# Residue replacements in a nanobody designed against a YCII-related protein

The target is a bacterial YCII-related domain-containing protein.

Target sequence: MPTYFAVRRVRGPAWIATAPMRDQALWAEHAAFMNTLAAEGFVLLGGPLGTGEEVLLVIDAASEDIIRARLAADPWTDTRLLVIKSVQPWTVLLEGRAGPQDPHK

Starting nanobody (VHH), numbered sequentially along the chain: EVQLVESGGGLVKPGGSLRLSCAASGFTLGNSVLFWFRQAPGKEREFVSAILRDGRTFYADSVKGRFTISRDNAKNSLYLQMNSLRAEDTAVYYCVTVLYLGDKDYAYWGQGTLVTVSS

This is the structural model for those sequences.
């Protein structure tokens, strides 16, 4: 069974609450960094939860320490624009996207 | 107490230059992330520039090539050199840091210094 990690990040105190994500400090640099992690297959899925105060990442990595080390290079980590709330191992028991095709399609 | 005090704002003609200063007290500036933000009348605060703990610098697209952020650890001060000023640079400029204290991150903002770019 693949072992992934569920990583949750929350907004830090330098976040401008009334501005969209694309208007936050260092957005372009953050987006480029995250796109690189996605292209490498390190981040499999990522995006805001609910109203957007939290972000979930699904990460393919060997350990929490590796995840924290890789995310430390994100400009939004050093500036505390996003702060890691939790890093939890996640055992995938069900994978609908990669499973058998629905015969009705 | 943590304090940030900006100075160096004023009236300047388009194409002119100003140098803003931010004096820090109550913490060691050299190992902190530091920002300049600005707020034009009737607008939200917007990112201008940052210098990270490792010394890397970043700029908003609207100021890139015209503004330069720097710090002087001996004077515990942050600077913003602003060249080729334009009317749209008119704003109150804020010095900002984020410090991790007592298990929490806190943002500290200066009171701001006004820059007016006008003919």
């Amino acid at each position: 069974m693949p072992t992934y990690f569920a990583v949750r990040r929350v907004r830090g105190p330098a976040w401008i609450a009334t501005a969209p994500m694309r208007d936050q400090a260092l957005w372009a640099e953050h987006a480029a960094f995250m796109n690189t992690l996605a292209a490498e297959g390190f981040v499999l899925l990522g995006g805001p939860l609910g109203t957007g105060e939290e972000v979930l990442l699904v990460i393919d990595a060997a350990s929490e320490d590796i995840i924290r080390a890789r995310l430390a290079a994100d400009p939004w980590t050093d500036t505390r624009l996003l702060v890691i709330k939790s890093v939890q191992p996640w055992t995938v028991l069900l994978e609908g996207r990669a499973g058998p095709q629905d015969p009705h399609k | 107490e943590v304090q940030l005090v900006e100075s160096g704002g004023g009236l300047v003609k388009p194409g002119g230059s100003l140098r803003l200063s931010c004096a820090a007290s109550g913490f060691t500036l050299g190992n902190s992330v530091l920002f300049w933000f600005r707020q034009a009348p009737g607008k939200e605060r917007e990112f201008v520039s940052a210098i990270l703990r490792d010394g890397r610098t970043f700029y908003a697209d609207s100021v890139k090539g015209r503004f330069t952020i720097s710090r002087d650890n001996a004077k515990n001060s942050l600077y913003l050199q602003m060249n080729s000023l334009r009317a749209e640079d008119t704003a109150v400029y804020y010095c900002v840091t984020v410090l991790y204290l007592g298990d929490k991150d806190y943002a500290y903002w200066g009171q701001g210094t006004l820059v007016t770019v006008s003919s």

All structures and effects on binding are computed estimates that have not been tested experimentally.

## Mutant 1

The nanobody receives F to Y at position 35 (CDR1), R to Q at position 56 (CDR2) and Y to F at position 106 (CDR3). Its F35 rests against target A14, A25 and T79, while R56 and Y106 only graze target A73 and P13, respectively.

Predicted affinity falls, and the starting design is retained. The mutant has no reliably modeled binding mode. The added hydroxyl at position 35 may suit that largely nonpolar patch poorly, but the three effects cannot be separated.

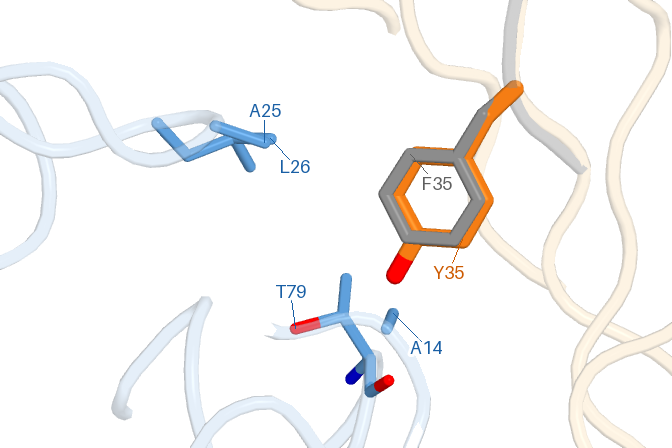
F to Y at position 35, overlaid on the earlier pose, with the old side chain gray, the new one orange and target A14, A25, L26 and T79 blue. Each close-up shows one of several predicted models, with close polar atoms joined by dashes; the text counts only contacts that most of the models share.

## Mutant 2

This mutant pairs F to L at position 58 (CDR2) with D to N at position 105 (CDR3). Nanobody F58 covers target L26, E29 and P75, and D105 contacts target P13 and R80, forming a salt bridge with the latter.

The mutant is predicted to perform far worse than the best design so far and cannot be placed confidently on the target. Losing the aromatic ring, the charge that complements target R80, or both could be responsible.

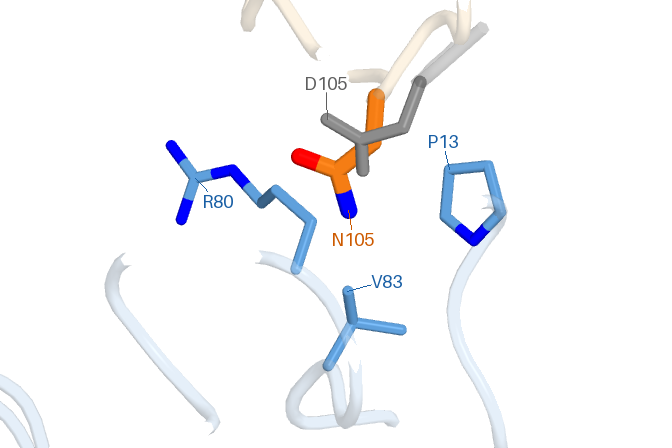
D to N at position 105, with target P13, R80 and V83.

## Mutant 3

The only replacement is F to I at position 58, whose ring lies against target L26, E29 and P75.

The complex is expected to form far less readily, and no dependable pose emerges. Hydrophobicity alone seems insufficient here, probably because a smaller, branched side chain cannot reproduce the broad, flat face of phenylalanine.

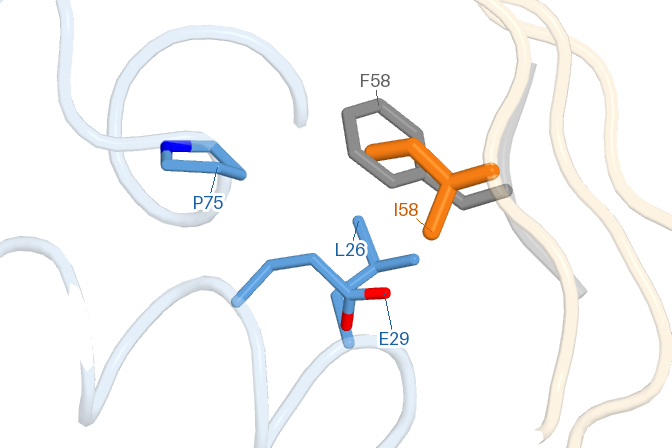
F to I at position 58, with target L26, E29 and P75.

## Mutant 4

The replacements are V to P at position 33 (CDR1) and L to V at position 101 (CDR3). Nanobody V33 touches target T79, whereas L101 makes no lasting contact.

The modeled mutant binds about as favorably as the best design so far and is not carried forward. Its P33 still meets target T79, and V101 stays unengaged, suggesting that position 33 accepts another compact, nonpolar residue.

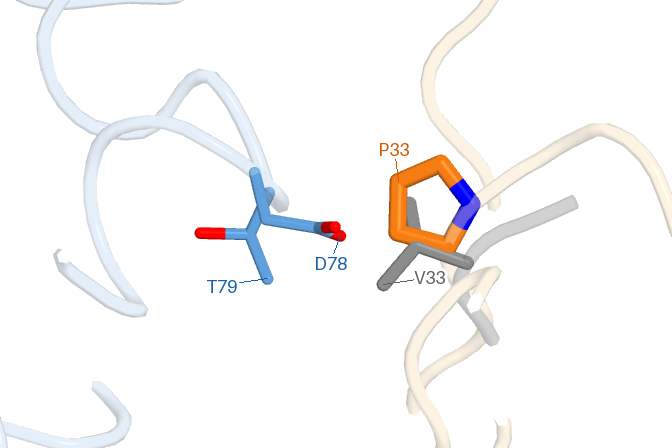
V to P at position 33, with target D78 and T79.

## Mutant 5

This mutant combines A to W at position 50 (CDR2) with V to N at position 98 and D to Y at position 105 (both CDR3). Nanobody A50 brushes target L26, while V98 and D105 both contact target P13 and R80.

Predicted performance is far worse, with no credible pose. Crowding by tryptophan, a polar amide in place of a nonpolar contact and loss of the salt bridge to target R80 are all plausible causes.

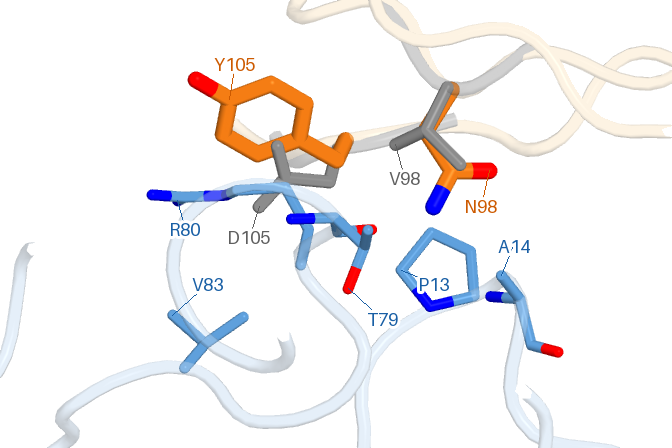
D to Y at position 105 and V to N at position 98, overlaid on the earlier pose, with target P13, A14, T79 and R80.

## Mutant 6

The replacement is L to I at position 99, a CDR3 site without persistent target contact.

Predicted affinity drops sharply, and the binding mode becomes uncertain. Direct contacts do not explain this, although branching closer to the backbone might alter the loop in this sequence context.

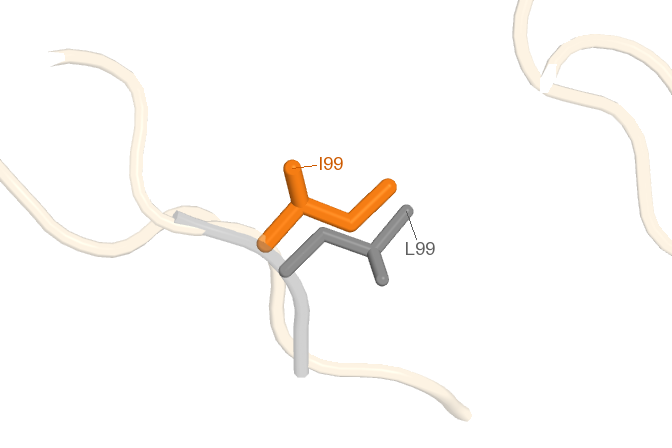
L to I at nanobody position 99, with no target residue near enough to show.

## Mutant 7

CDR3 receives Y to D at position 100 and Y to V at position 106. These tyrosines lightly touch target R80 and P13, respectively.

The mutant is predicted to perform on a par with the best design so far and is not kept. Its D100 finds no steady partner, V106 still skims target P13, and R53 now lies near the similarly charged target R80. Neither ring appears essential.

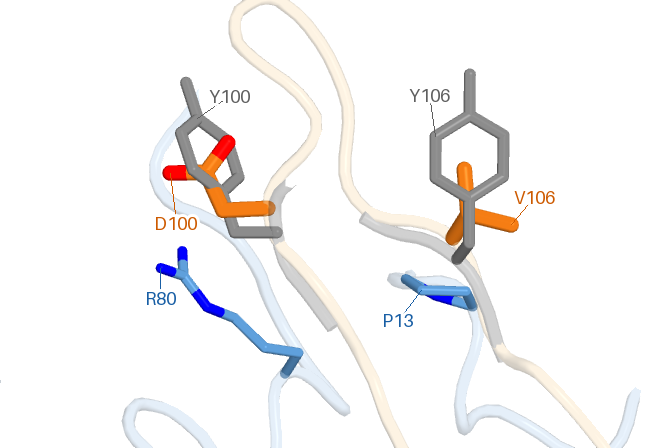
Y to V at position 106 and Y to D at position 100, with target P13 and R80.

## Mutant 8

The replacements are R to H at position 53 (CDR2) and G to D at position 102 (CDR3). Nanobody R53 forms a salt bridge with target D78 and hydrogen-bonds to its backbone, while G102 has no stable contact.

The complex is predicted to form more readily, and both replacements are carried forward. Nanobody H53 lies against target D78 and hydrogen-bonds to it, L52 gains contact with target T79, and D102 remains unengaged. A closer CDR2 fit may outweigh both the lost salt bridge and the approach of nanobody D54 to the like-charged target D78, though neither replacement is isolated here.

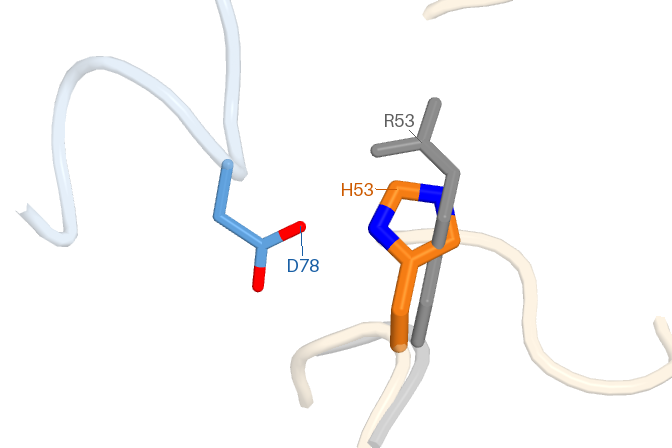
R to H at position 53, with target D78.

## Mutant 9

This mutant carries H to R at position 53, T to I at position 57 (CDR2) and L to I at position 99. Of the outgoing residues, only H53 steadily engages the target, at D78.

The modeled mutant binds far more favorably and becomes the best design so far. Its R53 makes backbone-mediated hydrogen bonds with target D78 and lies against target D78 and R80, despite sharing the latter's charge. Nanobody D54 gains a backbone hydrogen bond to target D78, and R56 bonds to the backbone of target A73. Framework F37 reaches target A25, while F35 leaves target A14.

Neither isoleucine makes a steady contact, so they may help reseat the interface indirectly. Because I99 alone is unfavorable in mutant 6, its effect either depends on context or is outweighed here.

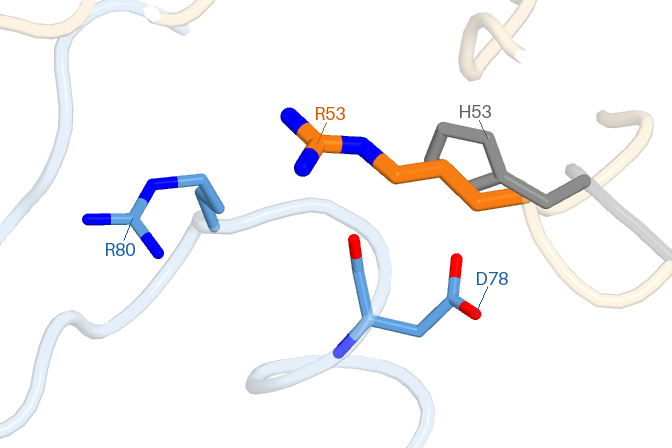
H to R at position 53, with target D78 and R80.

## Mutant 10

The replacement is R to N at position 56, where arginine hydrogen-bonds to the backbone of target A73.

The result is a large loss of predicted affinity. Nanobody N56 holds no contact, probably because it is too short, and the links from F37 to target A25 and from D54 to target D78 disappear. A new contact from framework R45 to target I16 and a salt bridge from R53 to target D78 apparently fail to compensate.

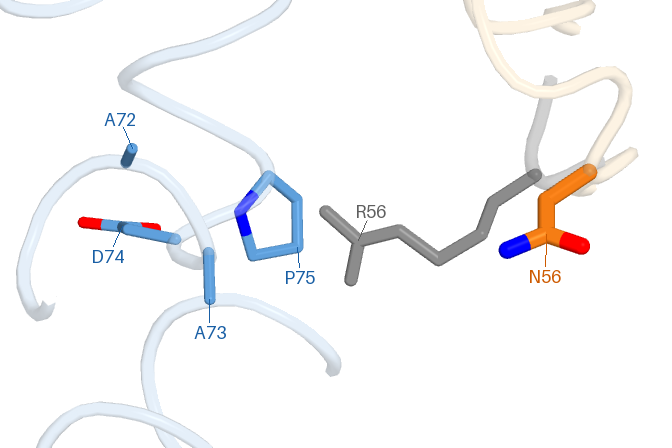
R to N at position 56, with target A72, A73, D74 and P75.

## Mutant 11

The replacements are I to T at position 57, I to L at position 99 and L to I at position 101. None of the outgoing residues consistently touches the target.

This form is predicted to perform far worse than the best design so far. The new residues also lack steady contacts, but the interface shifts. Nanobody L52 loses target P75 and D78, and F37 loses target A25. Meanwhile F35 regains target A14, V98 regains target P13, and R53 forms a salt bridge with target D78. This partial return to the starting contacts suggests that the replaced positions collectively influence how the loops sit.

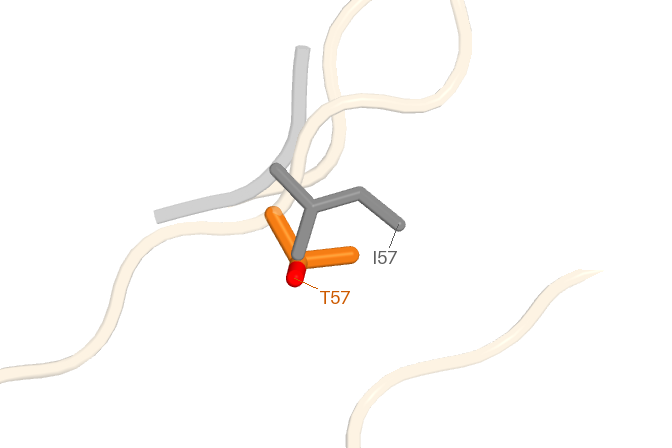
I to T at nanobody position 57, with no target residue near enough to show.

## Mutant 12

This mutant pairs L to I at position 52 (CDR2) with D to T at position 105. Nanobody L52 nestles against target P75, D78 and T79, and D105 touches target P13 and pairs with target R80.

The complex is expected to form far less readily. Nanobody I52 misses target P75, and T105 keeps both neighbors but loses the salt bridge. Either loss may matter, and a new bridge from R53 to target D78 does not rescue the mutant.

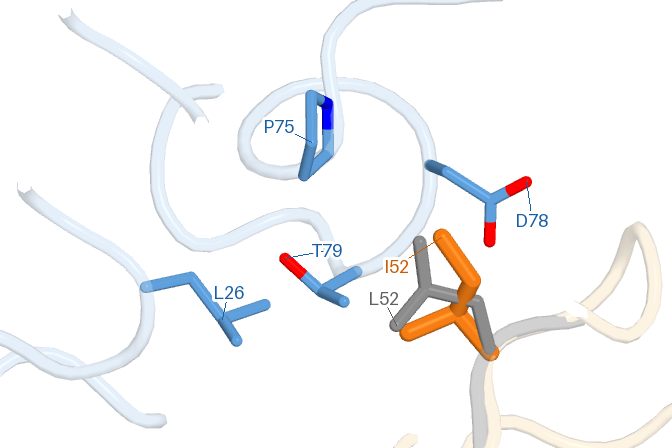
L to I at position 52, with target L26, P75, D78 and T79.

## Mutant 13

The replacement is R to Y at position 53, where arginine hydrogen-bonds with target D78 and rests on target D78 and R80.

The modeled mutant binds far less favorably. Its Y53 retains only the hydrogen bond from its own backbone to target D78. The bulky, rigid phenol may fit poorly beside these charged residues.

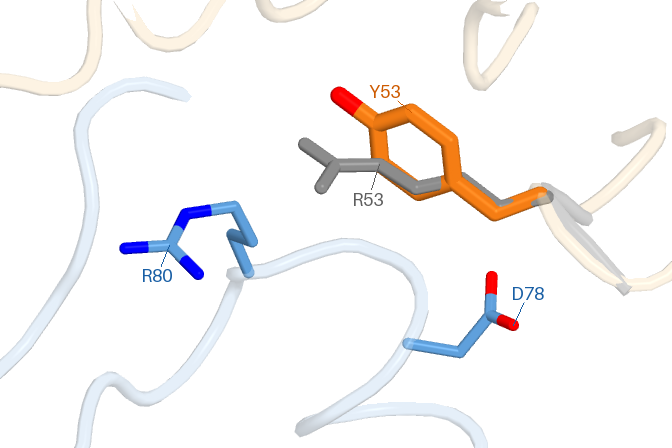
R to Y at position 53, with target D78 and R80.

## Mutant 14

The replacement is F to R at position 58, whose ring faces the target patch around L26 and E29.

Predicted performance is far worse, and no trustworthy pose is obtained. Although arginine could in principle pair with target E29, this patch seems to prefer an uncharged aromatic face, consistent with mutants 2 and 3.

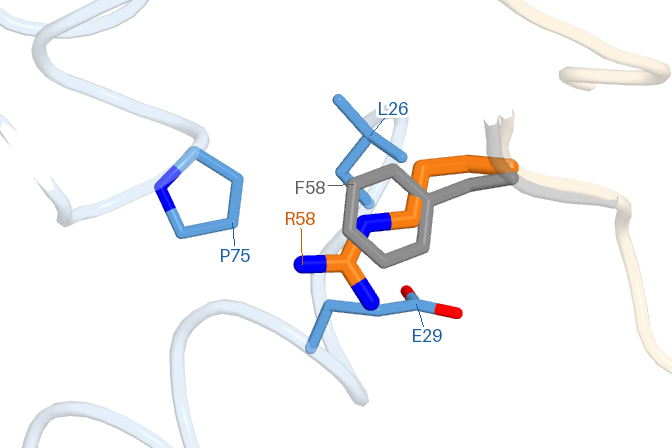
F to R at position 58, overlaid on the earlier pose, with target L26, E29 and P75.

## Mutant 15

The replacement is R to M at position 56, the site that hydrogen-bonds to the backbone of target A73.

Predicted affinity falls steeply. Nanobody M56 has no lasting contact, and D54 again loses its bond to target D78. Contacts appear from F35 to target A14 and from V98 to target R80, as does the salt bridge from R53 to target D78. Together with mutant 10, this suggests that position 56 needs both reach and a hydrogen-bond donor.

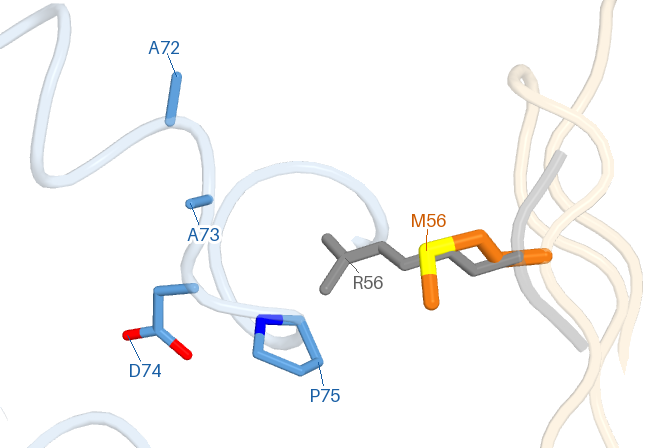
R to M at position 56, with target A72, A73, D74 and P75.

## Mutant 16

Here F to Y at position 35 is made alone. The phenylalanine sits against target A25 and T79.

The mutant is predicted to perform far worse than the best design so far and lacks a well-defined pose. The only addition is a hydroxyl, which probably crowds the site or is buried without a partner. It may also contribute to the loss in mutant 1.

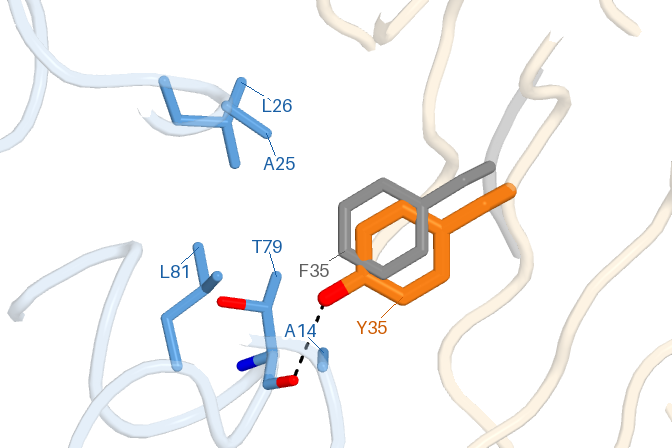
F to Y at position 35, with target A14, A25, L26, T79 and L81.

## Mutant 17

The replacements are R to L at position 53, R to Y at position 56 and Y to F at position 106. The arginines hydrogen-bond to target D78 and A73, respectively, and the tyrosine grazes target P13.

The complex is predicted to form far less readily, and its geometry is unresolved. Since position 106 tolerates valine in mutant 7, the two more hydrophobic CDR2 residues are the likelier cause.

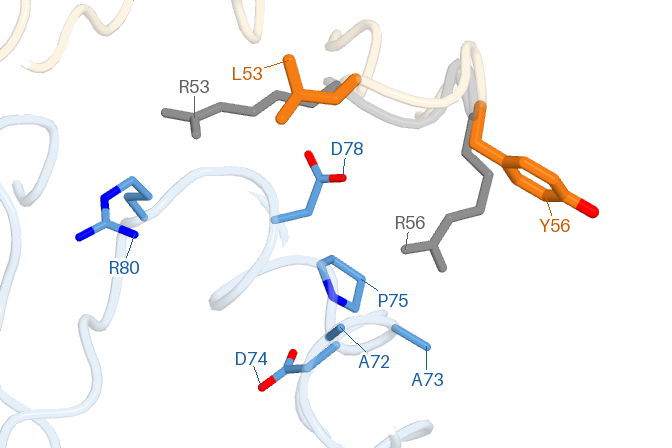
R to Y at position 56 and R to L at position 53, overlaid on the earlier pose, with target A73, P75, D78 and R80.

## Mutant 18

The sole replacement is R to H at position 53. The arginine hydrogen-bonds with target D78 and lies against both it and the positively charged target R80.

The modeled mutant binds more favorably and becomes the best design so far. Its H53 keeps only the backbone hydrogen bond to target D78. Relief of repulsion from target R80 may help, but tyrosine also removes that charge and keeps the same bond. Contacts therefore do not explain the difference, which may reflect histidine's smaller ring.

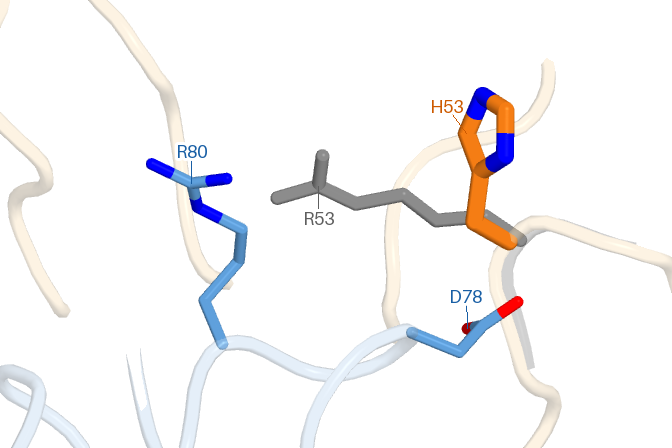
R to H at position 53, with target D78 and R80.

## Mutant 19

The replacement is V to H at position 33, where valine contacts target T79.

Predicted performance is far worse, with no convincing placement on the target. Given that proline is tolerated in mutant 4, histidine is probably too large or too polar for this site.

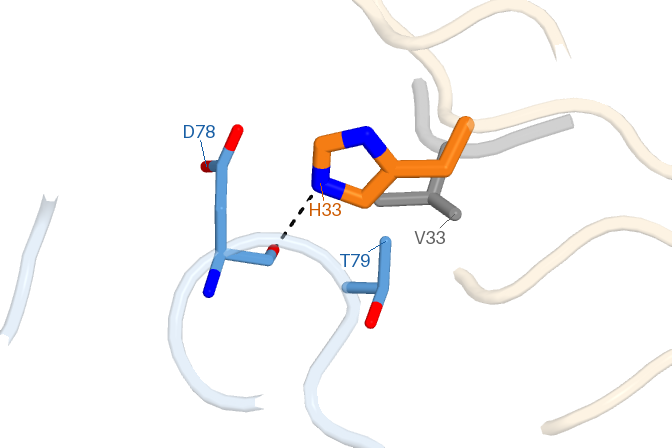
V to H at position 33, with target D78 and T79.

## Final design and target preferences

The best design overall is mutant 18, which has a confidently modeled interface and is predicted to bind far better than the start. It carries R to H at position 53, T to I at position 57, L to I at position 99 and G to D at position 102.

Final sequence: EVQLVESGGGLVKPGGSLRLSCAASGFTLGNSVLFWFRQAPGKEREFVSAILHDGRIFYADSVKGRFTISRDNAKNSLYLQMNSLRAEDTAVYYCVTVIYLDDKDYAYWGQGTLVTVSS

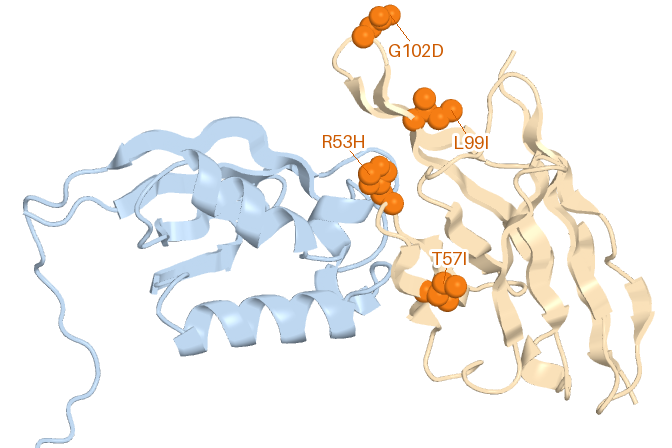
The final complex, with the target pale blue, the nanobody pale orange and side chains that differ from the start as orange spheres.

The predictions favor a nonpolar center: phenylalanine at position 35 against target A25 and T79, phenylalanine at 58 against target L26 and E29, and a compact residue at 33 beside target T79. Framework F37, E44, F47 and W109 extend the interface over target I16, T18, A25 and L26, and nanobody A107 touches target P13, but these five are never varied.

Among the polar contacts, the predictions favor arginine at position 56 to reach the backbone of target A73, and histidine at 53, where the CDR2 backbone bonds to target D78. Leucine at 52, which meets target P75, D78 and T79, and aspartate at 105, which pairs with target R80, also appear preferable. So do valine at 98, beside target R80, and the noncontacting isoleucines at 57 and 99 taken together, although support for these five comes only from combined replacements.

The predictions disfavor a hydroxyl at position 35, aliphatic or positively charged residues at 58, a larger polar residue at 33, tyrosine at 53, and short or nonpolar residues at 56. A salt bridge to target D78 is a poor goal in itself, since it appears in several mutants with much weaker predicted binding and is absent from the final design.